The target is a DUF6457 domain-containing protein from Cellulomonadaceae.

Target sequence: MDPMAEMDRWLGVLGSELGLPDEVLAQVKEPLLGLVRDVAHGVARPAGAMSGFLVGLAAGLATPDGDAAKAAQEVLAQIERVDALVAGWVAPS

Starting binder sequence: SEEEEEEEEELLEGLTEEERREARAIVHRMKLGFFFAIIALLYMGDDDDDDQKIAARELIKVLRVFIKANPGNKIVVRAARKMIRIAERLLS

Predicted complex (target, then binder):
């Protein structure tokens, strides 16, 4: 079995266990990987994971009723905001 | 599962409907943050194991803050402890 395919299947199971539908994962996976790379390059490698945490937390604050489609849109919006912050961060340093 | 549902109901016992909504909302946003943090850790790769471990330690610290900020909220505490155990596997 392809290790990346196994990882994606595992993330589907984990997301289901945590109450996050597959459509949320599908919509946000590639933008999130881009965010991780941008933060890791522009700030620090460990900051990527914590930026992911904060983005998810912010989306959850905006969706207290658990609306998955709205949560996905909030994640995408927050990723764009983080990318803007990373751009300013690299410029001063 | 049936046992997990019974355990959750016990943790919410005695709470008002408003308190139940708040407890579940905290768990919801904590789950979202944790899930995306875990995705980021897994896709960061194995190229630099020390950076992955630093990130896992910071994630554990944040989950402990959720516990300290919600000391009487048993469902938040249970969820945060489960997430800490998952993150701790990355340190071993």
């Amino acid at each position: 079995m392809d290790p990346m395919a196994e990882m994606d299947r595992w993330l589907g199971v984990l997301g289901s266990e945590l109450g996050l539908p597959d459509e949320v994962l599908a919509q946000v996976k590639e933008p999130l990987l881009g965010l991780v790379r941008d933060v890791a390059h522009g700030v620090a490698r460990p900051a990527g994971a914590m930026s992911g945490f904060l983005v998810g937390l912010a989306a959850g604050l905006a969706t207290p009723d658990g609306d998955a489609a709205k949560a996905a849109q909030e994640v995408l919006a927050q990723i764009e905001r983080v990318d803007a912050l990373v751009a300013g961060w690299v410029a001063p340093s | 599962s049936e046992e997990e549902e019974e355990e959750e109901e016990e943790l919410l016992e005695g709470l008002t409907e408003e308190e139940r909504r708040e407890a579940r909302a905290i768990v919801h946003r904590m789950k979202l943050g944790f899930f995306f943090a875990i995705i980021a850790l897994l896709y960061m790769g194995d190229d630099d194991d020390d950076d992955q471990k630093i990130a896992a330690r910071e994630l554990i610290k944040v989950l402990r803050v959720f516990i300290k900020a919600n000391p009487g909220n048993k469902i938040v505490v249970r969820a945060a402890r489960k997430m800490i155990r998952i993150a701790e596997r990355l340190l071993s």

Every structure here is modelled, and every gain, loss or tie is a computational estimate rather than a measurement.

## Position 34: tyrosine

What does F34Y, which adds a hydroxyl to a ring in the binder's second helix, do to the starting design?

Prediction: The mutation is expected to hurt. Both rings rest against target Leu18, so the contacts offer no clear explanation, though the hydroxyl may be awkward to accommodate. The starting design remains the incumbent, the best so far.

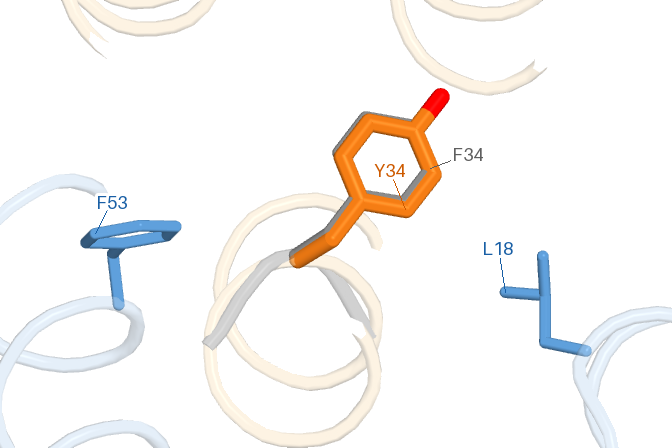
F34Y near target Leu18 and Phe53, with the old side chain in gray, the new one in orange and target residues in blue. Throughout, dashed lines are the polar contacts of just the one model drawn; the description keeps to bonds found in a majority of the models.

## Position 37: leucine

How does the binder respond to A37L, one turn further along?

Prediction: This is expected to hurt badly. Ala37 sits against target Phe53, and with leucine the complex cannot be modelled reliably. There is probably too little room for the larger side chain, and alanine stays.

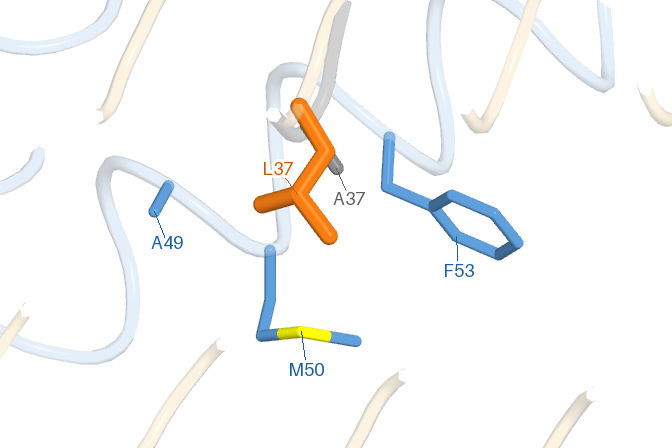
A37L beside target Ala49, Met50 and Phe53.

## Position 41: methionine

What comes of L41M, a swap between hydrophobic residues on the same helix?

Prediction: Little change is expected. The binder's Leu41 leans on target Ala49, while methionine only grazes it. That contact appears to matter little, and the incumbent stands.

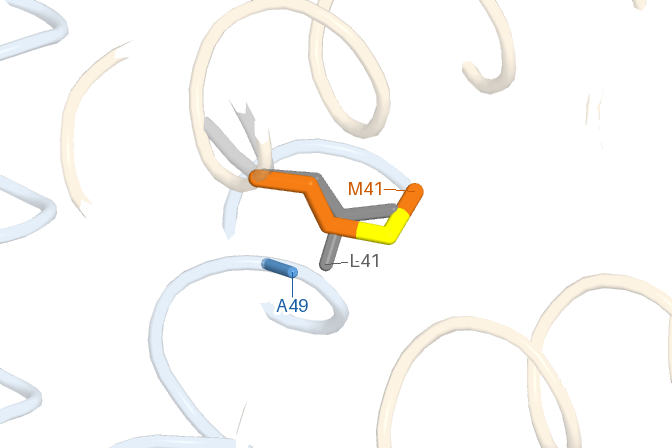
L41M next to target Ala49.

## Position 48: arginine

Does it matter if D48R reverses a charge in the loop after the second helix?

Prediction: The effect should be neutral. Aspartate and arginine each only brush target Arg45, perhaps too loosely for charge to count. The binder's Leu42 gains a contact with target Met7, but the variant is not adopted.

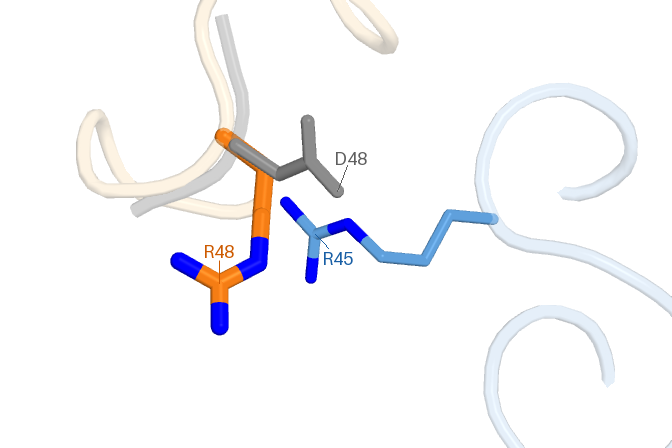
D48R near target Arg45.

## Position 28: phenylalanine

What happens when H28F puts a nonpolar ring in place of a polar one in the second helix?

Prediction: The mutation is expected to help. His28 lies against target Gly60 and Gly66 and hydrogen-bonds to Thr63, including its backbone. Phenylalanine gives up those bonds, keeps the glycine contacts and reaches target Ala71. Elsewhere, binder Phe35 picks up target Leu11, and binder Leu42 picks up target Trp10.

Glycines leave flat, open surface that a ring can cover, and the added nonpolar contact seems to outweigh the lost bonds. This variant becomes the incumbent.

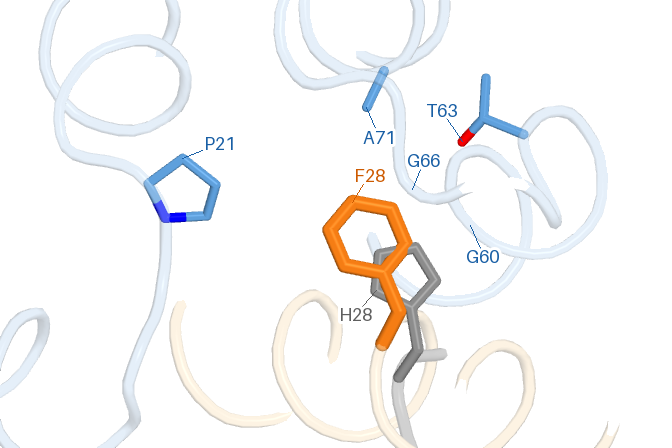
H28F among target Pro21, Gly60, Thr63, Gly66 and Ala71.

## Position 55: histidine

How does A55H, in the binder's third helix, compare with the new incumbent?

Prediction: Expect it to hurt severely. Ala55 nestles against target Pro46, whereas the histidine variant yields no trustworthy binding arrangement. A bulky, polar ring may fit poorly so near the proline, so the mutation is dropped.

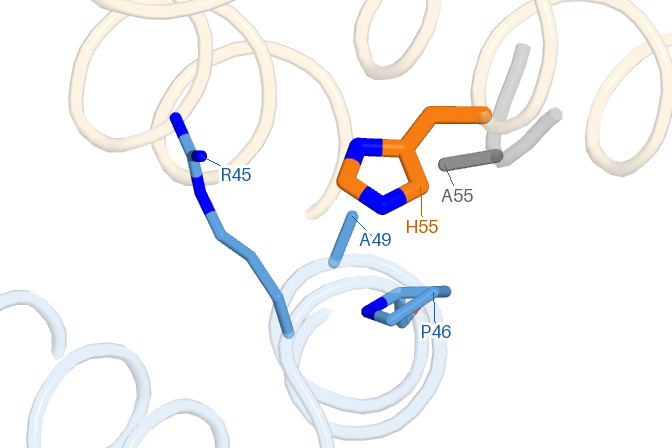
A55H beside target Arg45, Pro46 and Ala49.

## Position 43: valine

What is the effect of Y43V, near the end of the second helix?

Prediction: It is expected to make little difference. In the incumbent's model, Tyr43 touches target Leu33 and hydrogen-bonds to Arg37. Valine loses the bond, keeps Leu33 and adds target Met7. The bond looks dispensable, but with no gain from valine, tyrosine stays.

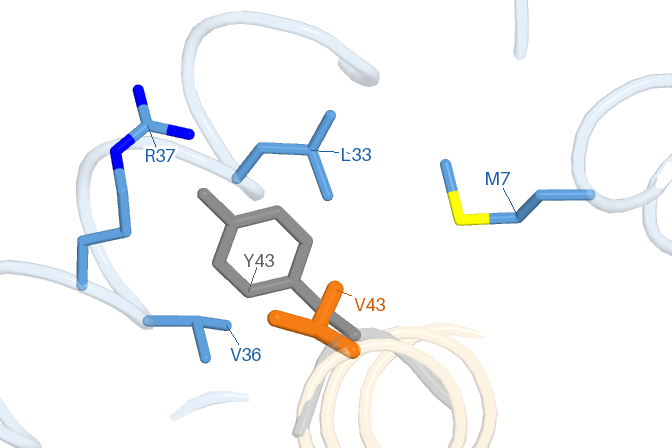
Y43V among target Met7, Leu33, Val36 and Arg37.

## Position 36: glutamine

Where does F36Q, in the middle of the second helix, leave the design?

Prediction: The mutation is expected to hurt. The binder's Phe36 occupies a pocket lined by target Val28, Leu32, Gly52, Gly56 and Val75. Glutamine retains only Leu32 and Gly52. The binder's own Leu32 now reaches target Val75, but its Phe35 loses target Leu11. A polar amide is probably a poor match for this oily pocket, and the incumbent holds.

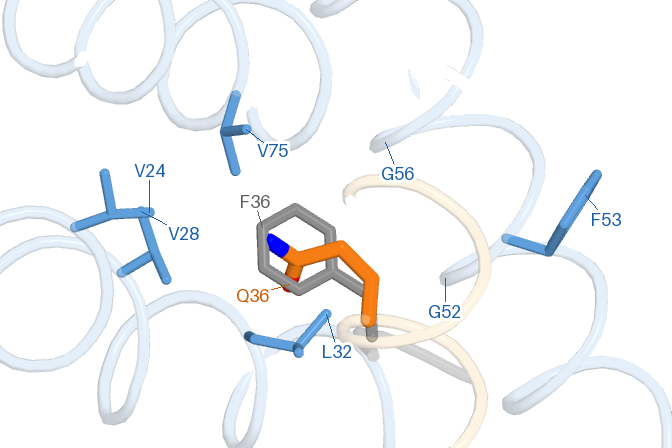
F36Q amid target Val24, Val28, Leu32, Gly52, Phe53, Gly56 and Val75.

## Position 33: isoleucine

What follows from G33I, which gives a glycine in the same helix a branched side chain?

Prediction: It is expected to hurt a great deal. The binder's Gly33 skims target Gly52, Phe53, Gly56 and Leu57, and no dependable complex emerges with isoleucine. Glycine likely lets the binder and target helices approach closely, which added bulk would prevent. It stays in place.

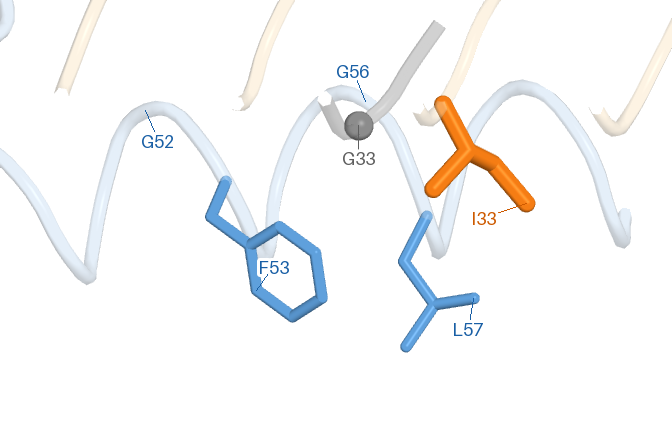
G33I facing target Gly52, Phe53, Gly56 and Leu57.

## Position 36: leucine

How does the pocket around the binder's Phe36 take to F36L?

Prediction: This change is expected to help. Leucine lets go of target Val28, adds Val55, and keeps Leu32, Gly52, Gly56 and Val75. Neighboring binder residues adjust too: Leu32 meets target Val75, Ile39 meets target Leu25, and Tyr43 hydrogen-bonds to target Asp8, although Met44 loses target Arg45.

Set beside the glutamine result, this suggests that the pocket favors a nonpolar residue, with leucine's shape fitting better than a flat ring. The incumbent now carries H28F+F36L.

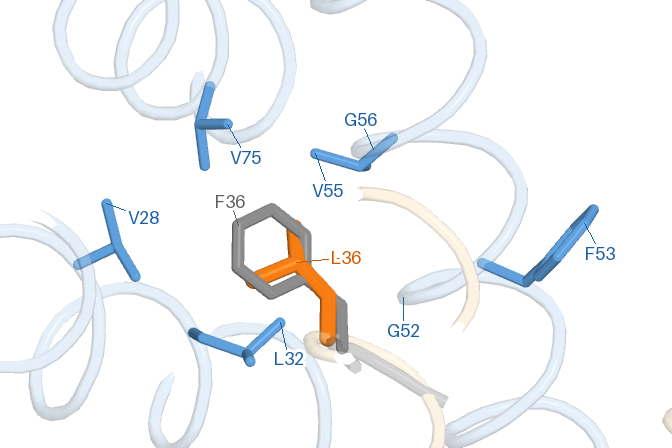
F36L amid target Val28, Leu32, Gly52, Phe53, Val55, Gly56 and Val75.

## Position 54: leucine

Does I54L, which moves a side-chain branch in the third helix, alter anything?

Prediction: No real change is expected. Isoleucine and leucine both lie against target Pro46 and offer similar hydrophobic surface. The binder keeps Ile54.

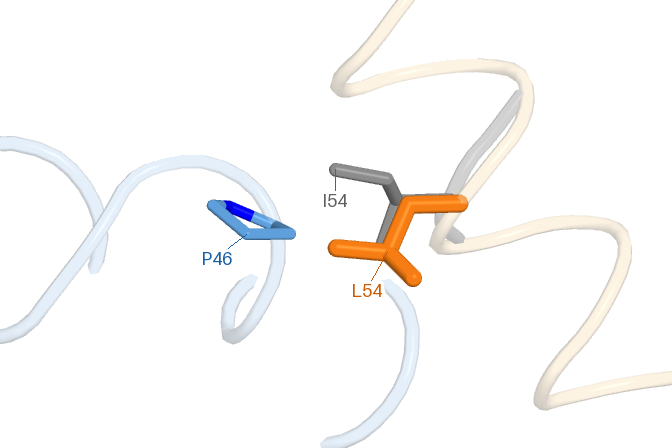
I54L next to target Pro46.

## Position 34: leucine

What about F34L, which replaces another of the binder's aromatic rings?

Prediction: The mutation is expected to hurt considerably. In this incumbent, Phe34 makes only glancing contact with target Leu18 and Phe53, and leucine retains just the latter. Further off, binder Ile39 loses target Leu25, while binder Tyr43 loses target Met4 and its hydrogen bond to Asp8.

The local contacts are too light to explain the drop. Since tyrosine also fell short, phenylalanine's exact shape may help seat the helix, and it is retained.

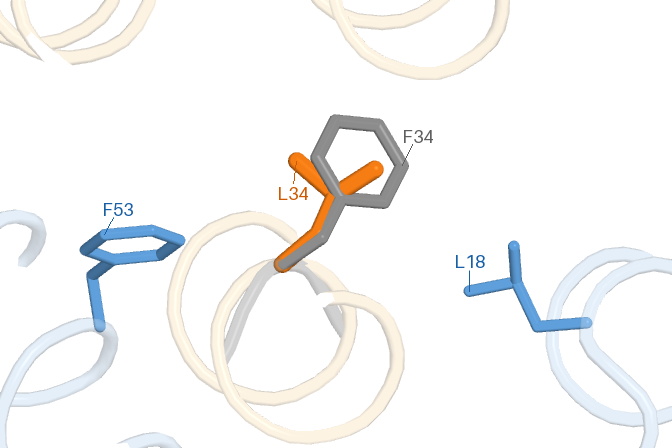
F34L near target Leu18 and Phe53.

## Position 37: glycine

What if A37G removes the binder's methyl group at this position?

Prediction: Expect this to hurt. Alanine presses on target Phe53, but glycine only grazes Ala49, Gly52 and Phe53. Binder Phe66 also loses target Phe53, and binder Arg29 loses target Leu57, though Met44 regains target Arg45. With leucine apparently too large and glycine too small, and less favorable in a helix, alanine remains.

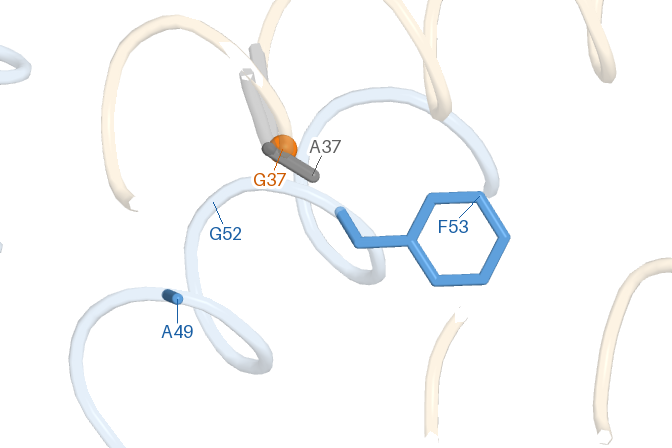
A37G beside target Ala49, Gly52 and Phe53.

## Position 43: lysine

How does the design fare when Y43K brings a positive charge to the second helix?

Prediction: The outcome should be about even. Here Tyr43 contacts target Met4, Met7, Leu11, Lys29 and Leu33, with hydrogen bonds to Asp8 and Lys29. Lysine keeps only Leu33. Elsewhere, target Pro46 trades binder Ile54 for Met44, target Met50 trades binder Glu58 for Val62, and binder Ile39 loses target Leu25.

Tyrosine's partners shift between models, so its contacts may be worth less than they appear. The incumbent is unchanged.

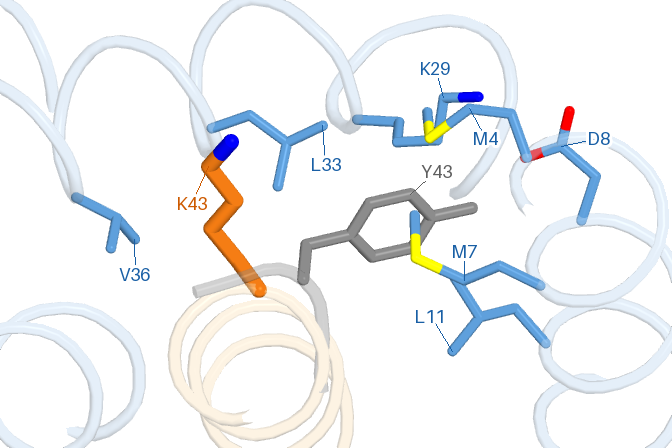
Y43K among target Met4, Met7, Asp8, Leu11, Lys29, Leu33 and Val36.

## Position 55: phenylalanine

What does A55F do with a large nonpolar ring in the third helix?

Prediction: It is expected to hurt. The incumbent's Ala55 lightly touches target Pro46, Ala49 and Met50, and phenylalanine engages them more fully. However, binder Asp51 and Ile54 lose their contacts with Pro46, and binder Glu58 loses Met50. The ring may wedge its neighbors away, which agrees with histidine's poor showing. Alanine is kept.

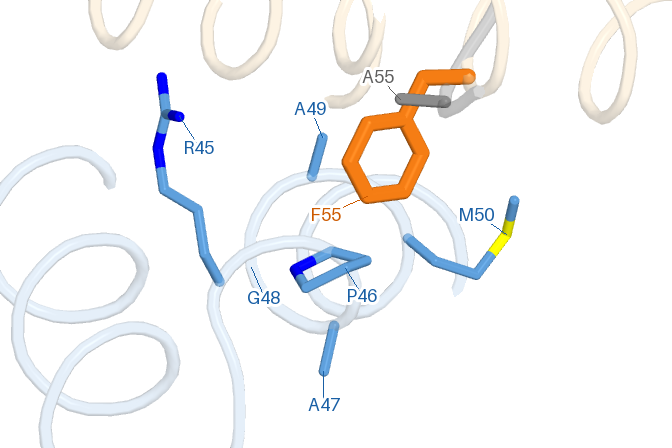
A55F beside target Arg45, Pro46, Ala47, Gly48, Ala49 and Met50.

## Position 25: serine

What results from A25S, which adds a hydroxyl early in the second helix?

Prediction: The expected effect is negligible. Both small residues touch Pro64 in a target loop. Binder Phe28 loses target Leu20, and binder Lys31 loses a hydrogen bond to the backbone of target Leu18, without evident cost. The mutation is not carried forward.

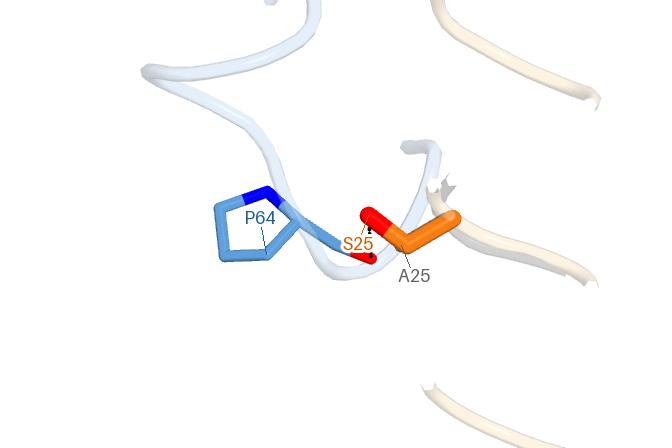
A25S next to target Pro64.

## What this target wants

The best design overall is H28F+F36L. It is predicted to be far better than the starting binder, and its interface is modelled with confidence.

Final binder sequence: SEEEEEEEEELLEGLTEEERREARAIVFRMKLGFFLAIIALLYMGDDDDDDQKIAARELIKVLRVFIKANPGNKIVVRAARKMIRIAERLLS

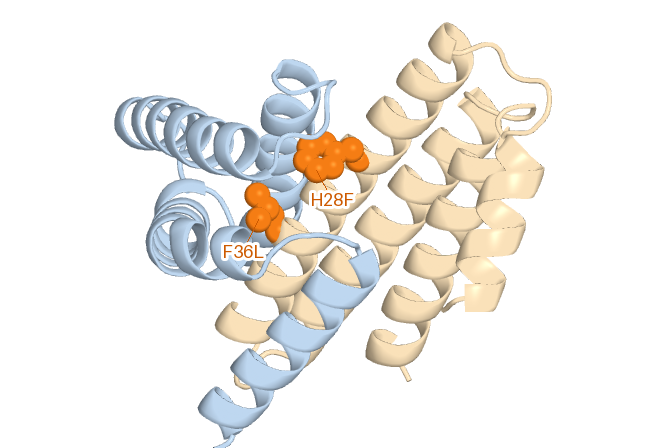
The final complex, with the target in pale blue, the binder in pale orange and the side chains that differ from the start as orange spheres.

The predictions favor a largely hydrophobic face on the binder's second helix. Position 28 prefers phenylalanine to histidine over target Gly60, Gly66 and Ala71. Position 36 prefers leucine in the pocket by target Leu32, Val55 and Val75, and position 34 does best with phenylalanine despite its light contacts.

Binder Leu32, Phe35, Ile38, Ile39 and Leu42 extend that face, while Leu59, Val62 and Phe66 gather around target Phe53. Salt bridges join binder Asp51 to target Arg45 and binder Lys82 to target Glu17. None of these residues was mutated, so their importance is inferred from the model alone.

Where the chains run close, the predictions favor small binder residues: glycine at 33 and alanine at 37 and 55. Positions 25, 41, 43, 48 and 54 tolerate the substitutions tried, without benefit. The changes predicted to be worth avoiding are bulk at 33, 37 or 55, loss of the methyl at 37, a polar side chain at 36, and tyrosine or leucine at 34.